The target is a PTS EIIB type-1 domain-containing protein from Mycoplasmopsis agassizii, and the sequence used here may be only one domain of it. The binding site is a largely polar surface of helices, loops and a little strand, where charged side chains surround a few hydrophobic ones.

Target sequence: MNKFTKILARILNFLTFGKLRKKALETNTYQLDVNVKTSFEYQELLDNLGGKDNLINAEASLSKIKFYLKDKKLVNLEQIKKYPDVTGTLESSNAVTIIIGNAARVITQKINEELNNGNN

Starting binder, a 120-residue nanobody: QVQLQESGGGSVQAGGSLRLSCVASGSISSIAIMDWYRQAPGKQRELVAGITSDGDTFYGDFVKGRFTISRDNAKNTVYLQMDSLKPEDTAVYYCAAMLRRGGPRTRTYWGHGTQVTVSS

The predicted pose of the binder on its target:
């Protein structure tokens, strides 16, 4: 395979991956757990919180998650507010709280498991 | 790329004090957070303290006012003053720097670690 053919293959793969990703985003449904779906990917939420390394821990209470953060300025709260699943947000001195319904406990468990595993 | 060099570890009797230093070099202008973690043998690594680029500080719950983090921006150095040391503080202490990248994800660099041993 010559150099030109390899370049064309990379361009084609990029274009087809872009189309597949766009179609997945248009459906706006992601399986978070067996019985829980969200309109966003779990990793997208983490990125908008400033990444896993910006999180100290998380706490769920009914339909809310309180994220304890190292630096709130790394949070893209405007993007989080756009998630259809999120019906409210609250900022406090070292934390951001979101109202997200019955996904709250599952998201919180997943976050705290990842924080514990990343500490190994 | 960021390089981190810890110093100031050693052995001390319970009730004593140590001061850890971490010098950052390389592409340090993008550092958002510098923090200290510790890990004892057979235990998970845990957050000790951190400081943001704006000077805001945070501490792990176990610190309970015994440790103080500070920063000297002119020297690109972060200090951890550890007072009232207990045998359970015996661990390897790691400096970490979390960079703000030109995208939603952050990247963390780790130092080599410095041993702290507190004898009863």
């Amino acid at each position: 395979m010559n150099k030109f053919t390899k370049i064309l293959a990379r361009i084609l793969n990029f274009l087809t991956f872009g189309k597949l990703r766009k179609k997945a985003l248009e459906t706006n449904t992601y399986q978070l757990d067996v019985n829980v779906k969200t309109s966003f990917e779990y990793q997208e939420l983490l990125d908008n919180l400033g990444g896993k390394d910006n999180l100290i821990n998380a706490e769920a209470s009914l339909s809310k998650i309180k994220f304890y953060l190292k630096d709130k300025k790394l949070v893209n709260l405007e993007q989080i507010k756009k998630y259809p699943d999120v019906t409210g947000t609250l900022e406090s001195s070292n934390a951001v709280t979101i109202i997200i319904g019955n996904a709250a406990r599952v998201i919180t468990q997943k976050i705290n498991e990842e924080l514990n595993n990343g500490n190994n | 790329q960021v390089q981190l060099q810890e110093s100031g570890g050693g052995s001390v009797q319970a009730g004593g004090s140590l001061r850890l230093s971490c010098v950052a070099s390389g592409s340090i202008s993008s550092i958002a957070i510098m923090d200290w973690y510790r890990q004892a043998p057979g235990k998970q690594r845990e957050l000790v303290a951190g400081i943001t680029s704006d000077g805001d500080t945070f501490y792990g719950d176990f610190v309970k006012g015994r440790f103080t983090i500070s920063r000297d921006n002119a020297k690109n150095t972060v200090y951890l003053q550890m007072d009232s040391l207990k045998p359970e503080d015996t661990a390897v202490y790691y400096c970490a720097a979390m960079l703000r990248r030109g995208g939603p994800r952050t990247r963390t660099y780790w130092g080599h670690g410095t041993q702290v041993t507190v004898s009863s």

All structures and binding outcomes here are computational estimates, and none has been measured. Numbering runs sequentially along each chain and follows no antibody scheme. Each round makes changes to the template, meaning the best binder so far.

At the start, the binder's CDR1, CDR2 and framework gather around target Lys70 and Asp71, while CDR3 reaches target Asp47, Gly50, Asp53 and Asn54.

The first round combines T52G, F58Y and T106G. In CDR2, Thr52 rests against target Asp71 and Phe58 against target Ile56 and Lys70, while Thr106 in CDR3 hydrogen-bonds to the backbone of target Gly50. Our model estimates that these changes greatly diminish binding. No reliable pose emerges. The glycines remove side chains and may loosen both loops, though the tyrosine could share the blame.

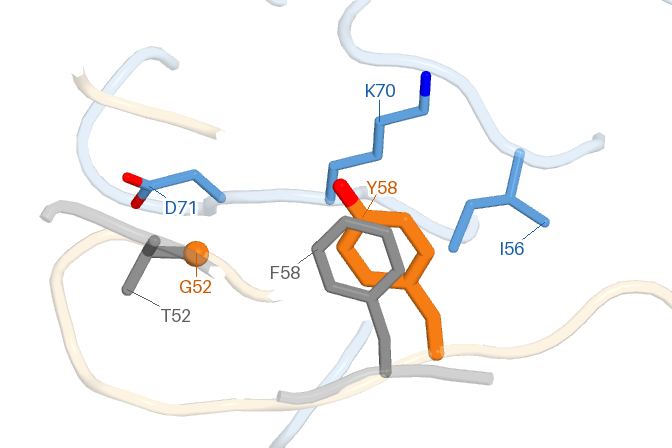
F58Y and T52G near target Ile56, Lys70 and Asp71, with old side chains in gray, new ones in orange and target residues in blue. These views use one predicted model apiece and draw its polar contacts as dashes; a bond that most other predictions lack is treated as absent in the text.

Round two brings A32G, F58N and M98R. Ala32 in CDR1 touches target Leu74, Phe58 covers target Ile56 and Lys70, and Met98 in CDR3 lies against target Asp53 and Asn54. Think of this set as a large downgrade to predicted binding. The complex cannot be modelled with confidence. Each change gives up nonpolar surface, which an aspartate near the new arginine apparently does not repay.

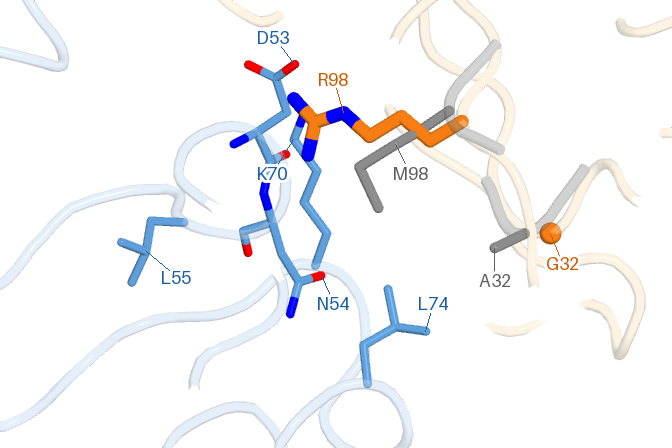
M98R and A32G overlaid on the template's pose, near target Asp53, Asn54 and Leu74.

Consider F58P with M98F, replacing the ring on target Ile56 and Lys70 and the methionine on target Asp53 and Asn54. The pair is expected to worsen binding sharply, and its placement is uncertain. Proline may distort the backbone at 58, and a rigid ring may not fit where methionine can bend.

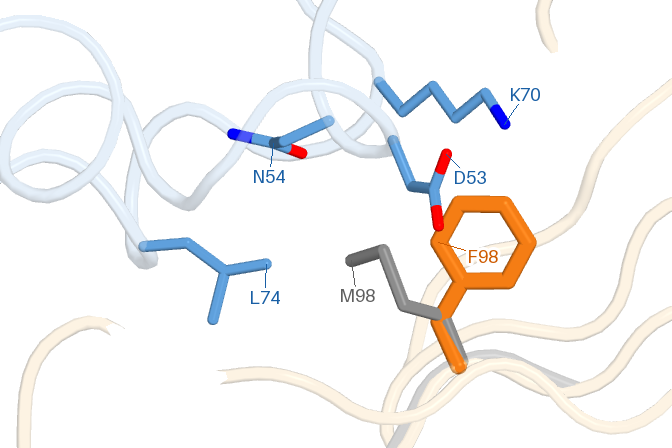
M98F overlaid on the template's pose, near target Asp53, Asn54, Lys70 and Leu74.

Round four evaluates I33K and T108R. Ile33 in CDR1 sits against target Lys70 and Asp71, and Thr108 in CDR3 hydrogen-bonds to target Asp53. This binder is predicted to bind far more weakly than the template, with no dependable pose. Positive charges near aspartates look appealing, but both side chains are long, and Lys33 would also neighbor the positive target Lys70.

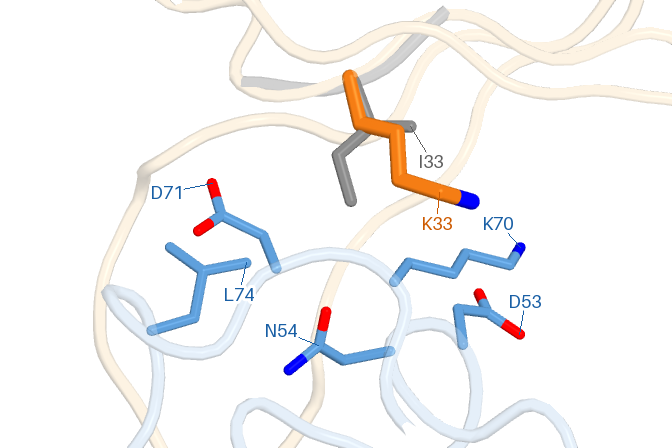
I33K overlaid on the template's pose, near target Asn54, Lys70 and Asp71.

Next come F58N and T106G, at the positions that meet target Ile56 and Lys70 and the backbone of target Gly50. Our model estimates that they diminish binding. The pose is again unresolved. A small amide probably cannot replace the ring's broad packing face, and glycine has no side chain to offer Gly50.

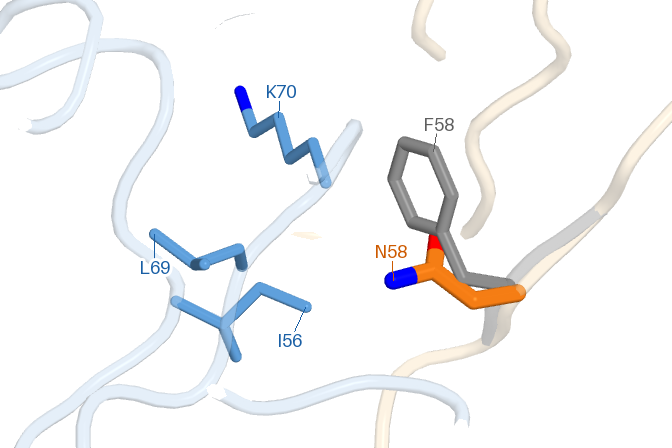
F58N overlaid on the template's pose, near target Ile56, Leu69 and Lys70.

Round six pairs I33F with T106S. Ile33 contacts target Lys70 and Asp71, and Thr106 bonds to target Gly50. Think of the pair as a predicted downgrade to binding. Phe33 keeps the old contacts and also reaches target Asn54 and Leu74, while Ser106 has no lasting hold on the target. Touching more residues need not mean fitting better, and the ring may crowd this spot.

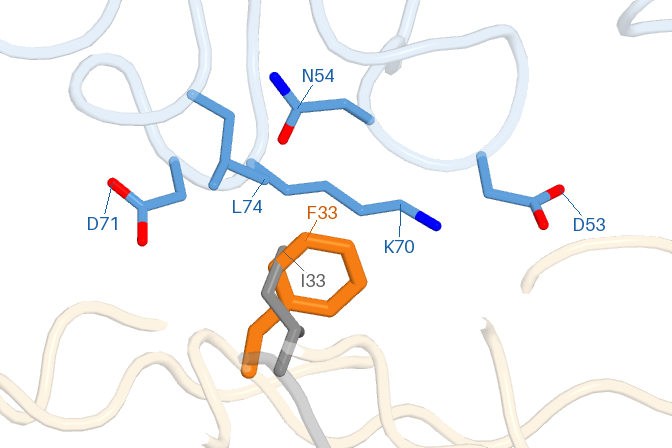
I33F beside target Asn54, Lys70, Asp71 and Leu74.

Consider I33Q with D54S, where Ile33 leans on target Lys70 and Asp71 and the binder's Asp54, in CDR2, forms a salt bridge with target Lys73. Together they are expected to worsen binding greatly. No convincing complex results, plausibly because a hydrophobic contact and a charge pair are given up at once.

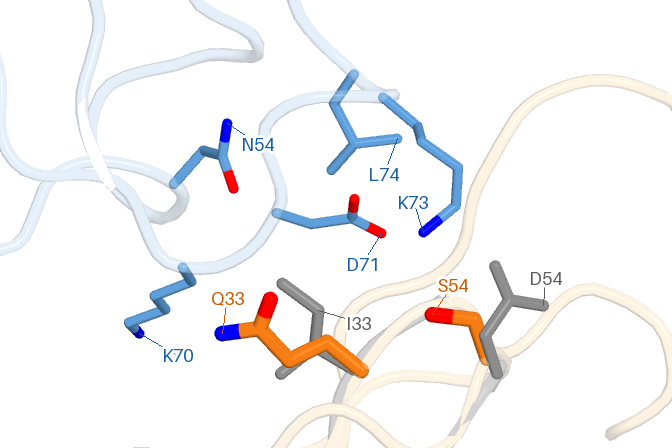
I33Q and D54S overlaid on the template's pose, near target Lys70, Asp71 and Lys73.

Round eight evaluates T52N and T106S, at the threonines that touch target Asp71 and Gly50 respectively. This binder is predicted to bind more strongly than the template, and it takes the template's place. Asn52 stays against Asp71 and adds a hydrogen bond to the backbone of target Lys70, while Ser106 only grazes Gly50. The longer reach of the amide may explain the gain, which comes even though the binder's Asp54 now sits close to the like charge of Asp71.

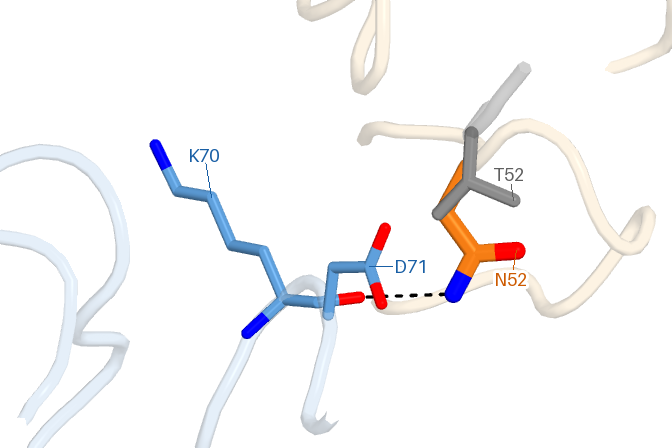
T52N beside target Lys70 and Asp71.

The ninth round introduces D35N, R100F and S106D. Asp35 in CDR1 forms a salt bridge with target Lys70, while Arg100 and Ser106 in CDR3 merely brush target Leu74 and Gly50. Our model estimates that the set severely diminishes binding, and it finds no trustworthy pose. Neutralizing the partner of Lys70 is a likely cause, although nothing isolates it.

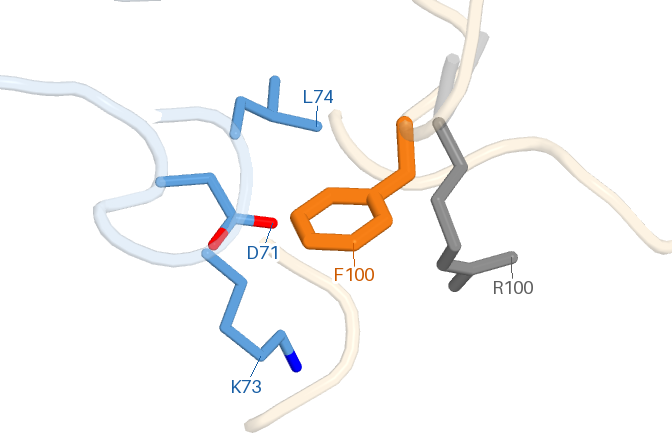
R100F overlaid on the template's pose, near target Asp71, Lys73 and Leu74.

Round ten tries M98L and S106T. Met98 now lies against target Asp53, Asn54 and Leu74, and Ser106 skims target Gly50. Think of this pair as an upgrade to predicted binding, so both changes enter the template. Leu98 keeps the methionine's partners, and the restored Thr106 hydrogen-bonds to the Gly50 backbone and presses against Gly50 and Leu74. Firmer seating of CDR3 may outweigh the framework contacts lost between binder Arg45 and target Asn119, and between binder Leu47 and target Ile56.

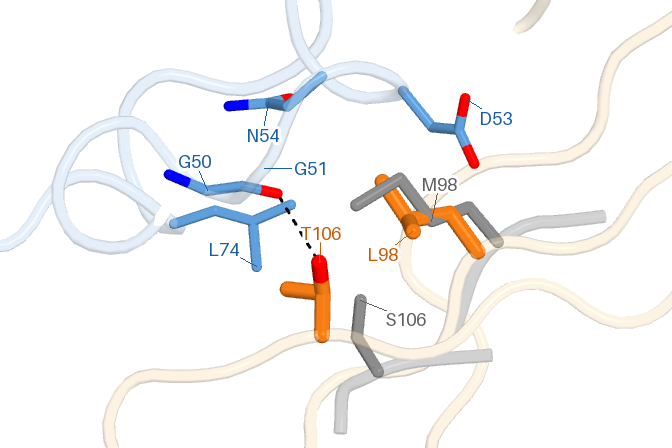
M98L and S106T near target Gly50, Asp53, Asn54 and Leu74.

Consider A32Y with L98P. Ala32 touches target Leu74, and Leu98 spans target Asp53, Asn54 and Leu74. The combination is expected to worsen binding markedly. Tyr32 still meets Leu74, but Pro98 keeps only Asp53. The binder's Thr106 lets go of Gly50 and Leu74 while its Pro104 settles against target Asp47, suggesting that CDR3 has shifted.

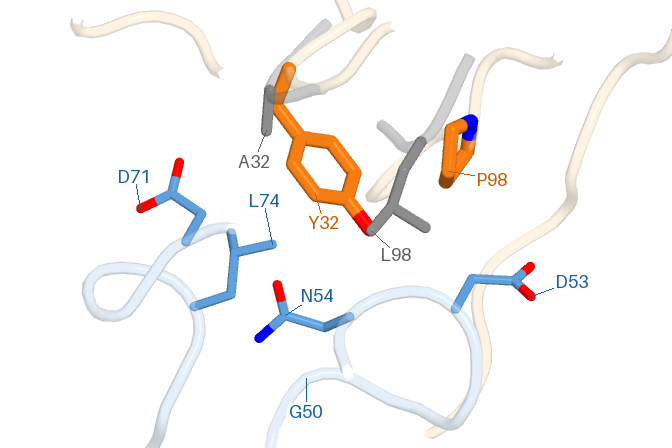
L98P and A32Y near target Asp53, Asn54 and Leu74.

Round twelve evaluates P104N, R105Q and T106N in CDR3. Pro104 lies at the edge of target Asp47 and Asn48, Arg105 forms a salt bridge with Asp47, and Thr106 holds target Gly50 and Leu74. This binder is predicted to bind about as strongly as the template, which stays. Gln105 makes no stable contact, but Asn104 touches Asp47 and hydrogen-bonds to Asn48, and Asn106 keeps the bond to Gly50. Gains and losses may simply cancel.

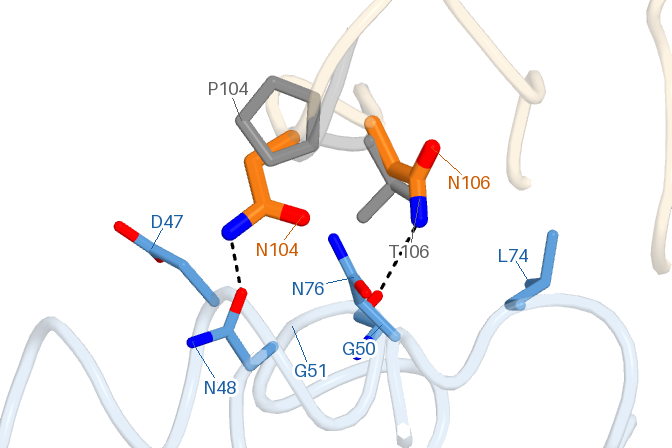
T106N and P104N near target Asp47, Asn48, Gly50 and Leu74.

F58L, L98F and T108S follow. Phe58 covers target Ile56 and Lys70, Leu98 sits on target Asp53, Asn54 and Leu74, and Thr108 bonds to Asp53. Our model estimates that they greatly diminish binding, leaving the pose in doubt. Each change preserves the residue's general chemistry, so shape may be the problem, with less surface at 58 and more bulk at 98.

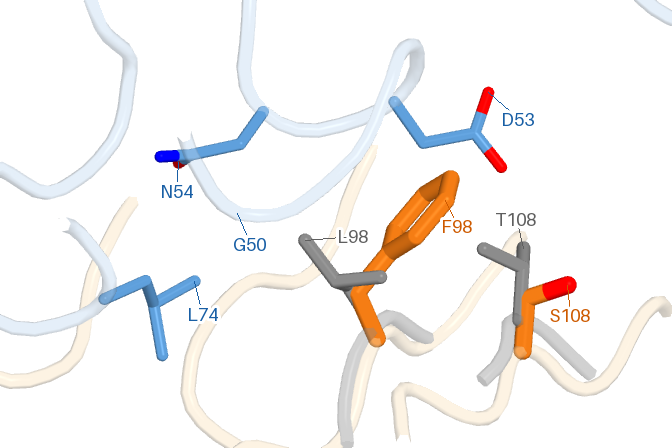
L98F and T108S overlaid on the template's pose, near target Asp53, Asn54 and Leu74.

Round fourteen joins I33T and L98R. Ile33 rests on target Lys70 and Asp71, and Leu98 on target Asp53, Asn54 and Leu74. Think of this as a steep predicted downgrade to binding. The binder cannot be placed reliably. Both positions seem to want nonpolar side chains, even among such polar neighbors.

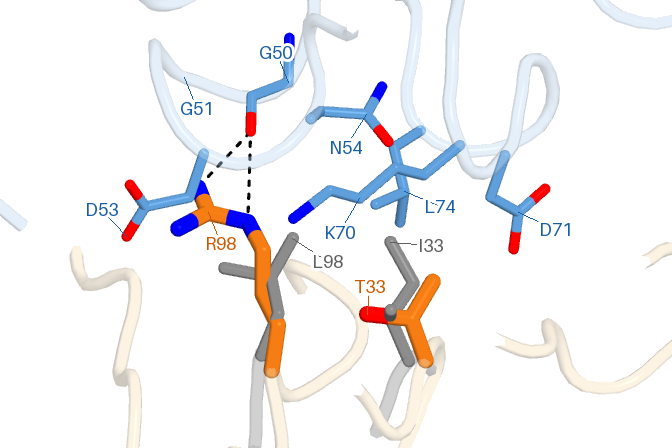
L98R and I33T near target Asp53, Asn54, Lys70, Asp71 and Leu74.

Consider F58W with T106D, where Phe58 meets target Ile56 and Lys70 and Thr106 meets target Gly50 and Leu74. The pair is expected to leave binding about the same, so the template stands. Trp58 keeps the ring's partners. Asp106 disengages, but the binder's Arg107 takes over hydrogen bonding to the Gly50 backbone, and its Pro104 and Arg105 touch target Asp47 and Gln43 respectively. These gains may offset the losses, which include binder Ala32 leaving Leu74 and binder Leu47 leaving Lys70.

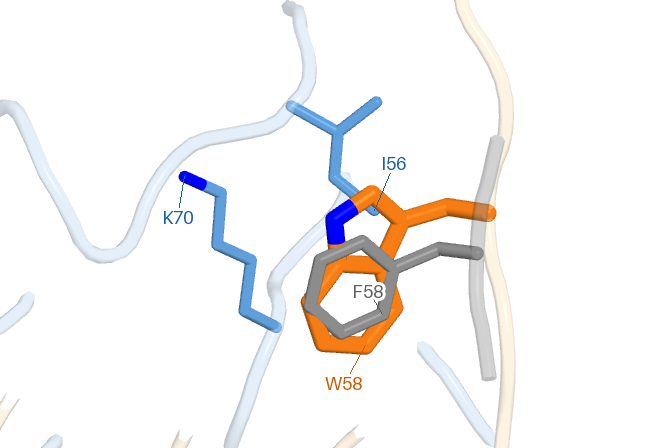
F58W beside target Ile56 and Lys70.

Round sixteen evaluates I33T, D35Y and L98A. Ile33 touches target Lys70 and Asp71, Asp35 pairs with the charge of Lys70, and Leu98 contacts target Asp53, Asn54 and Leu74. This binder is predicted to bind much more weakly than the template and has no clear pose. Losing the salt bridge while shrinking both hydrophobic side chains probably undermines the center of the interface.

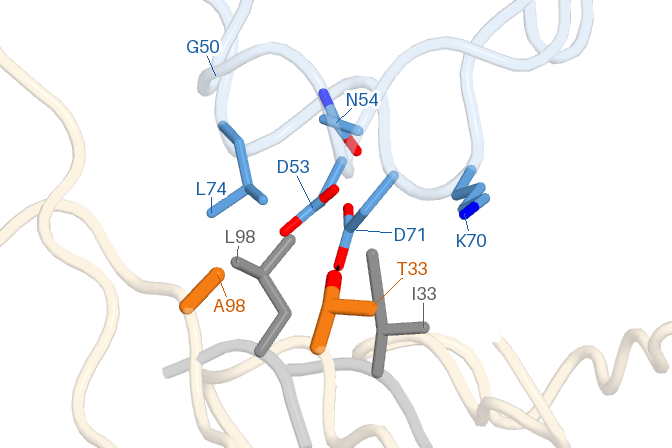
I33T and L98A near target Asp53, Asn54, Lys70 and Leu74.

Round seventeen makes N52T and D56N in CDR2. Asn52 hydrogen-bonds to the backbone of target Lys70, and the binder's Asp56 just reaches target Asn94. Our model estimates little change in binding, and the template is kept. Thr52 only grazes Lys70 and Asp71, and Asn56 holds no contact. Elsewhere, binder Gln44 gains a bond to the backbone of target Asn116, and Leu98 leaves target Leu74. The Asn52 bond therefore looks dispensable in this setting.

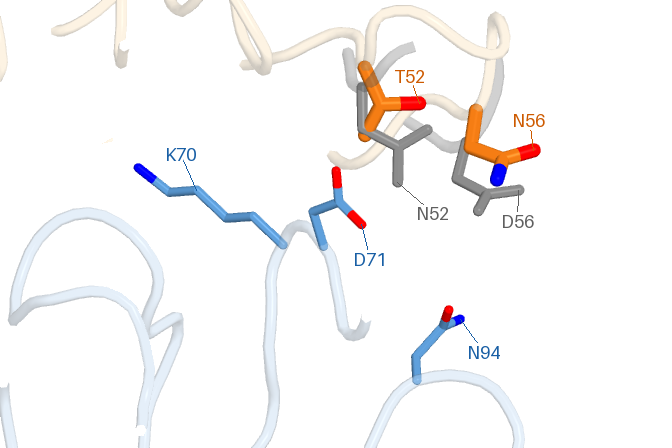
N52T and D56N near target Lys70, Asp71 and Asn94.

Round eighteen combines I33W and N52E. Ile33 lies against target Lys70 and Asp71, and Asn52 bonds to the Lys70 backbone. Think of these as a major downgrade to predicted binding. No credible pose is found. Tryptophan may be too large for position 33, and glutamate would add negative charge beside Asp71.

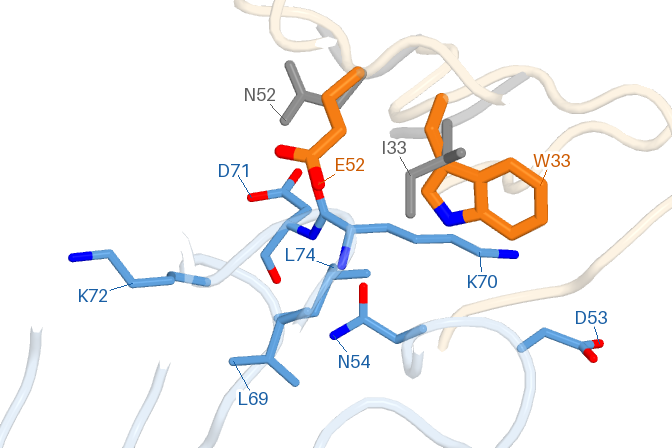
I33W and N52E overlaid on the template's pose, near target Lys70, Asp71 and Leu74.

Consider S30R, S53T and F58W. Ser30 in CDR1 has no regular contact with the target, the binder's Ser53 in CDR2 brushes target Asp71 and Lys73, and Phe58 covers target Ile56 and Lys70. The set is expected to improve binding, and all three changes join the template. Arg30 stays off the target, Thr53 grazes Lys73, and Trp58 keeps the same partners. In CDR3, Arg101 gains hydrogen bonds to the backbones of target Asp47 and Leu74, while Thr106 slips off Leu74. The broader ring may help, but the contacts do not show which change is responsible.

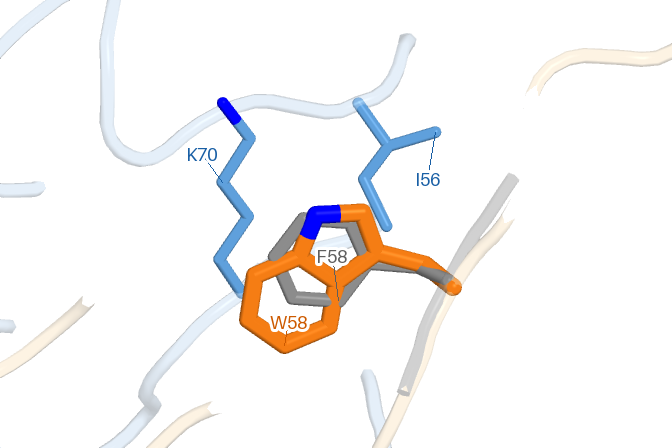
F58W beside target Ile56 and Lys70.

That template is the best design overall. It differs from the start by S30R, T52N, S53T, F58W and M98L, has a confidently modelled interface, and is predicted to bind far more strongly than the starting nanobody.

Final sequence: QVQLQESGGGSVQAGGSLRLSCVASGSISRIAIMDWYRQAPGKQRELVAGINTDGDTWYGDFVKGRFTISRDNAKNTVYLQMDSLKPEDTAVYYCAALLRRGGPRTRTYWGHGTQVTVSS

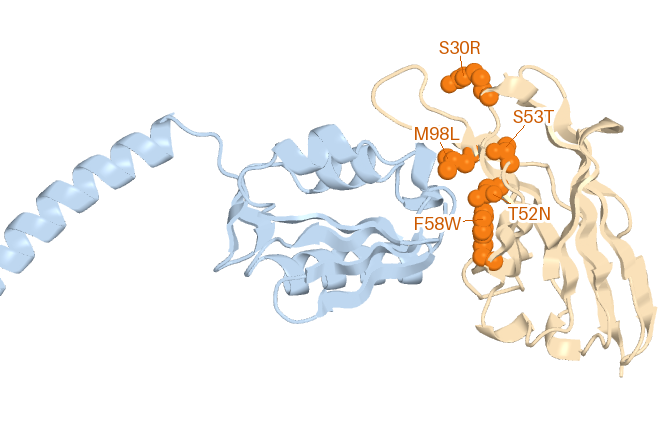
The whole final complex, with the target in pale blue, the binder in pale orange and the side chains that differ from the start as orange spheres.

The predictions favor a binder that encloses target Lys70. Binder Asp35 supplies the opposite charge, Tyr37 and Asn52 provide hydrogen bonds, and Ile33, Leu47 and a large aromatic at 58 pack around it. Tryptophan or phenylalanine suits position 58, where the ring also covers target Ile56. Against target Asp53, Asn54 and Leu74, position 98 does best with a medium-sized nonpolar side chain such as leucine or methionine.

Around that center, the favored design pairs binder Asp54 with target Lys73, Thr108 with target Asp53, and Arg105 with target Asp47, while Arg101 and Thr106 bond to the target's backbone. Positions 104 to 106 are comparatively forgiving, apparently because neighbors can supply substitute contacts.

The predictions argue against replacing Ile33, removing the charge at 35, putting a smaller residue at 58, or making 98 aromatic, charged, very small or proline. They also disfavor glycine at the contact positions tried and glutamate at 52, next to target Asp71. Since every round bundles several changes, these are patterns across variants, and no single change has been tested alone.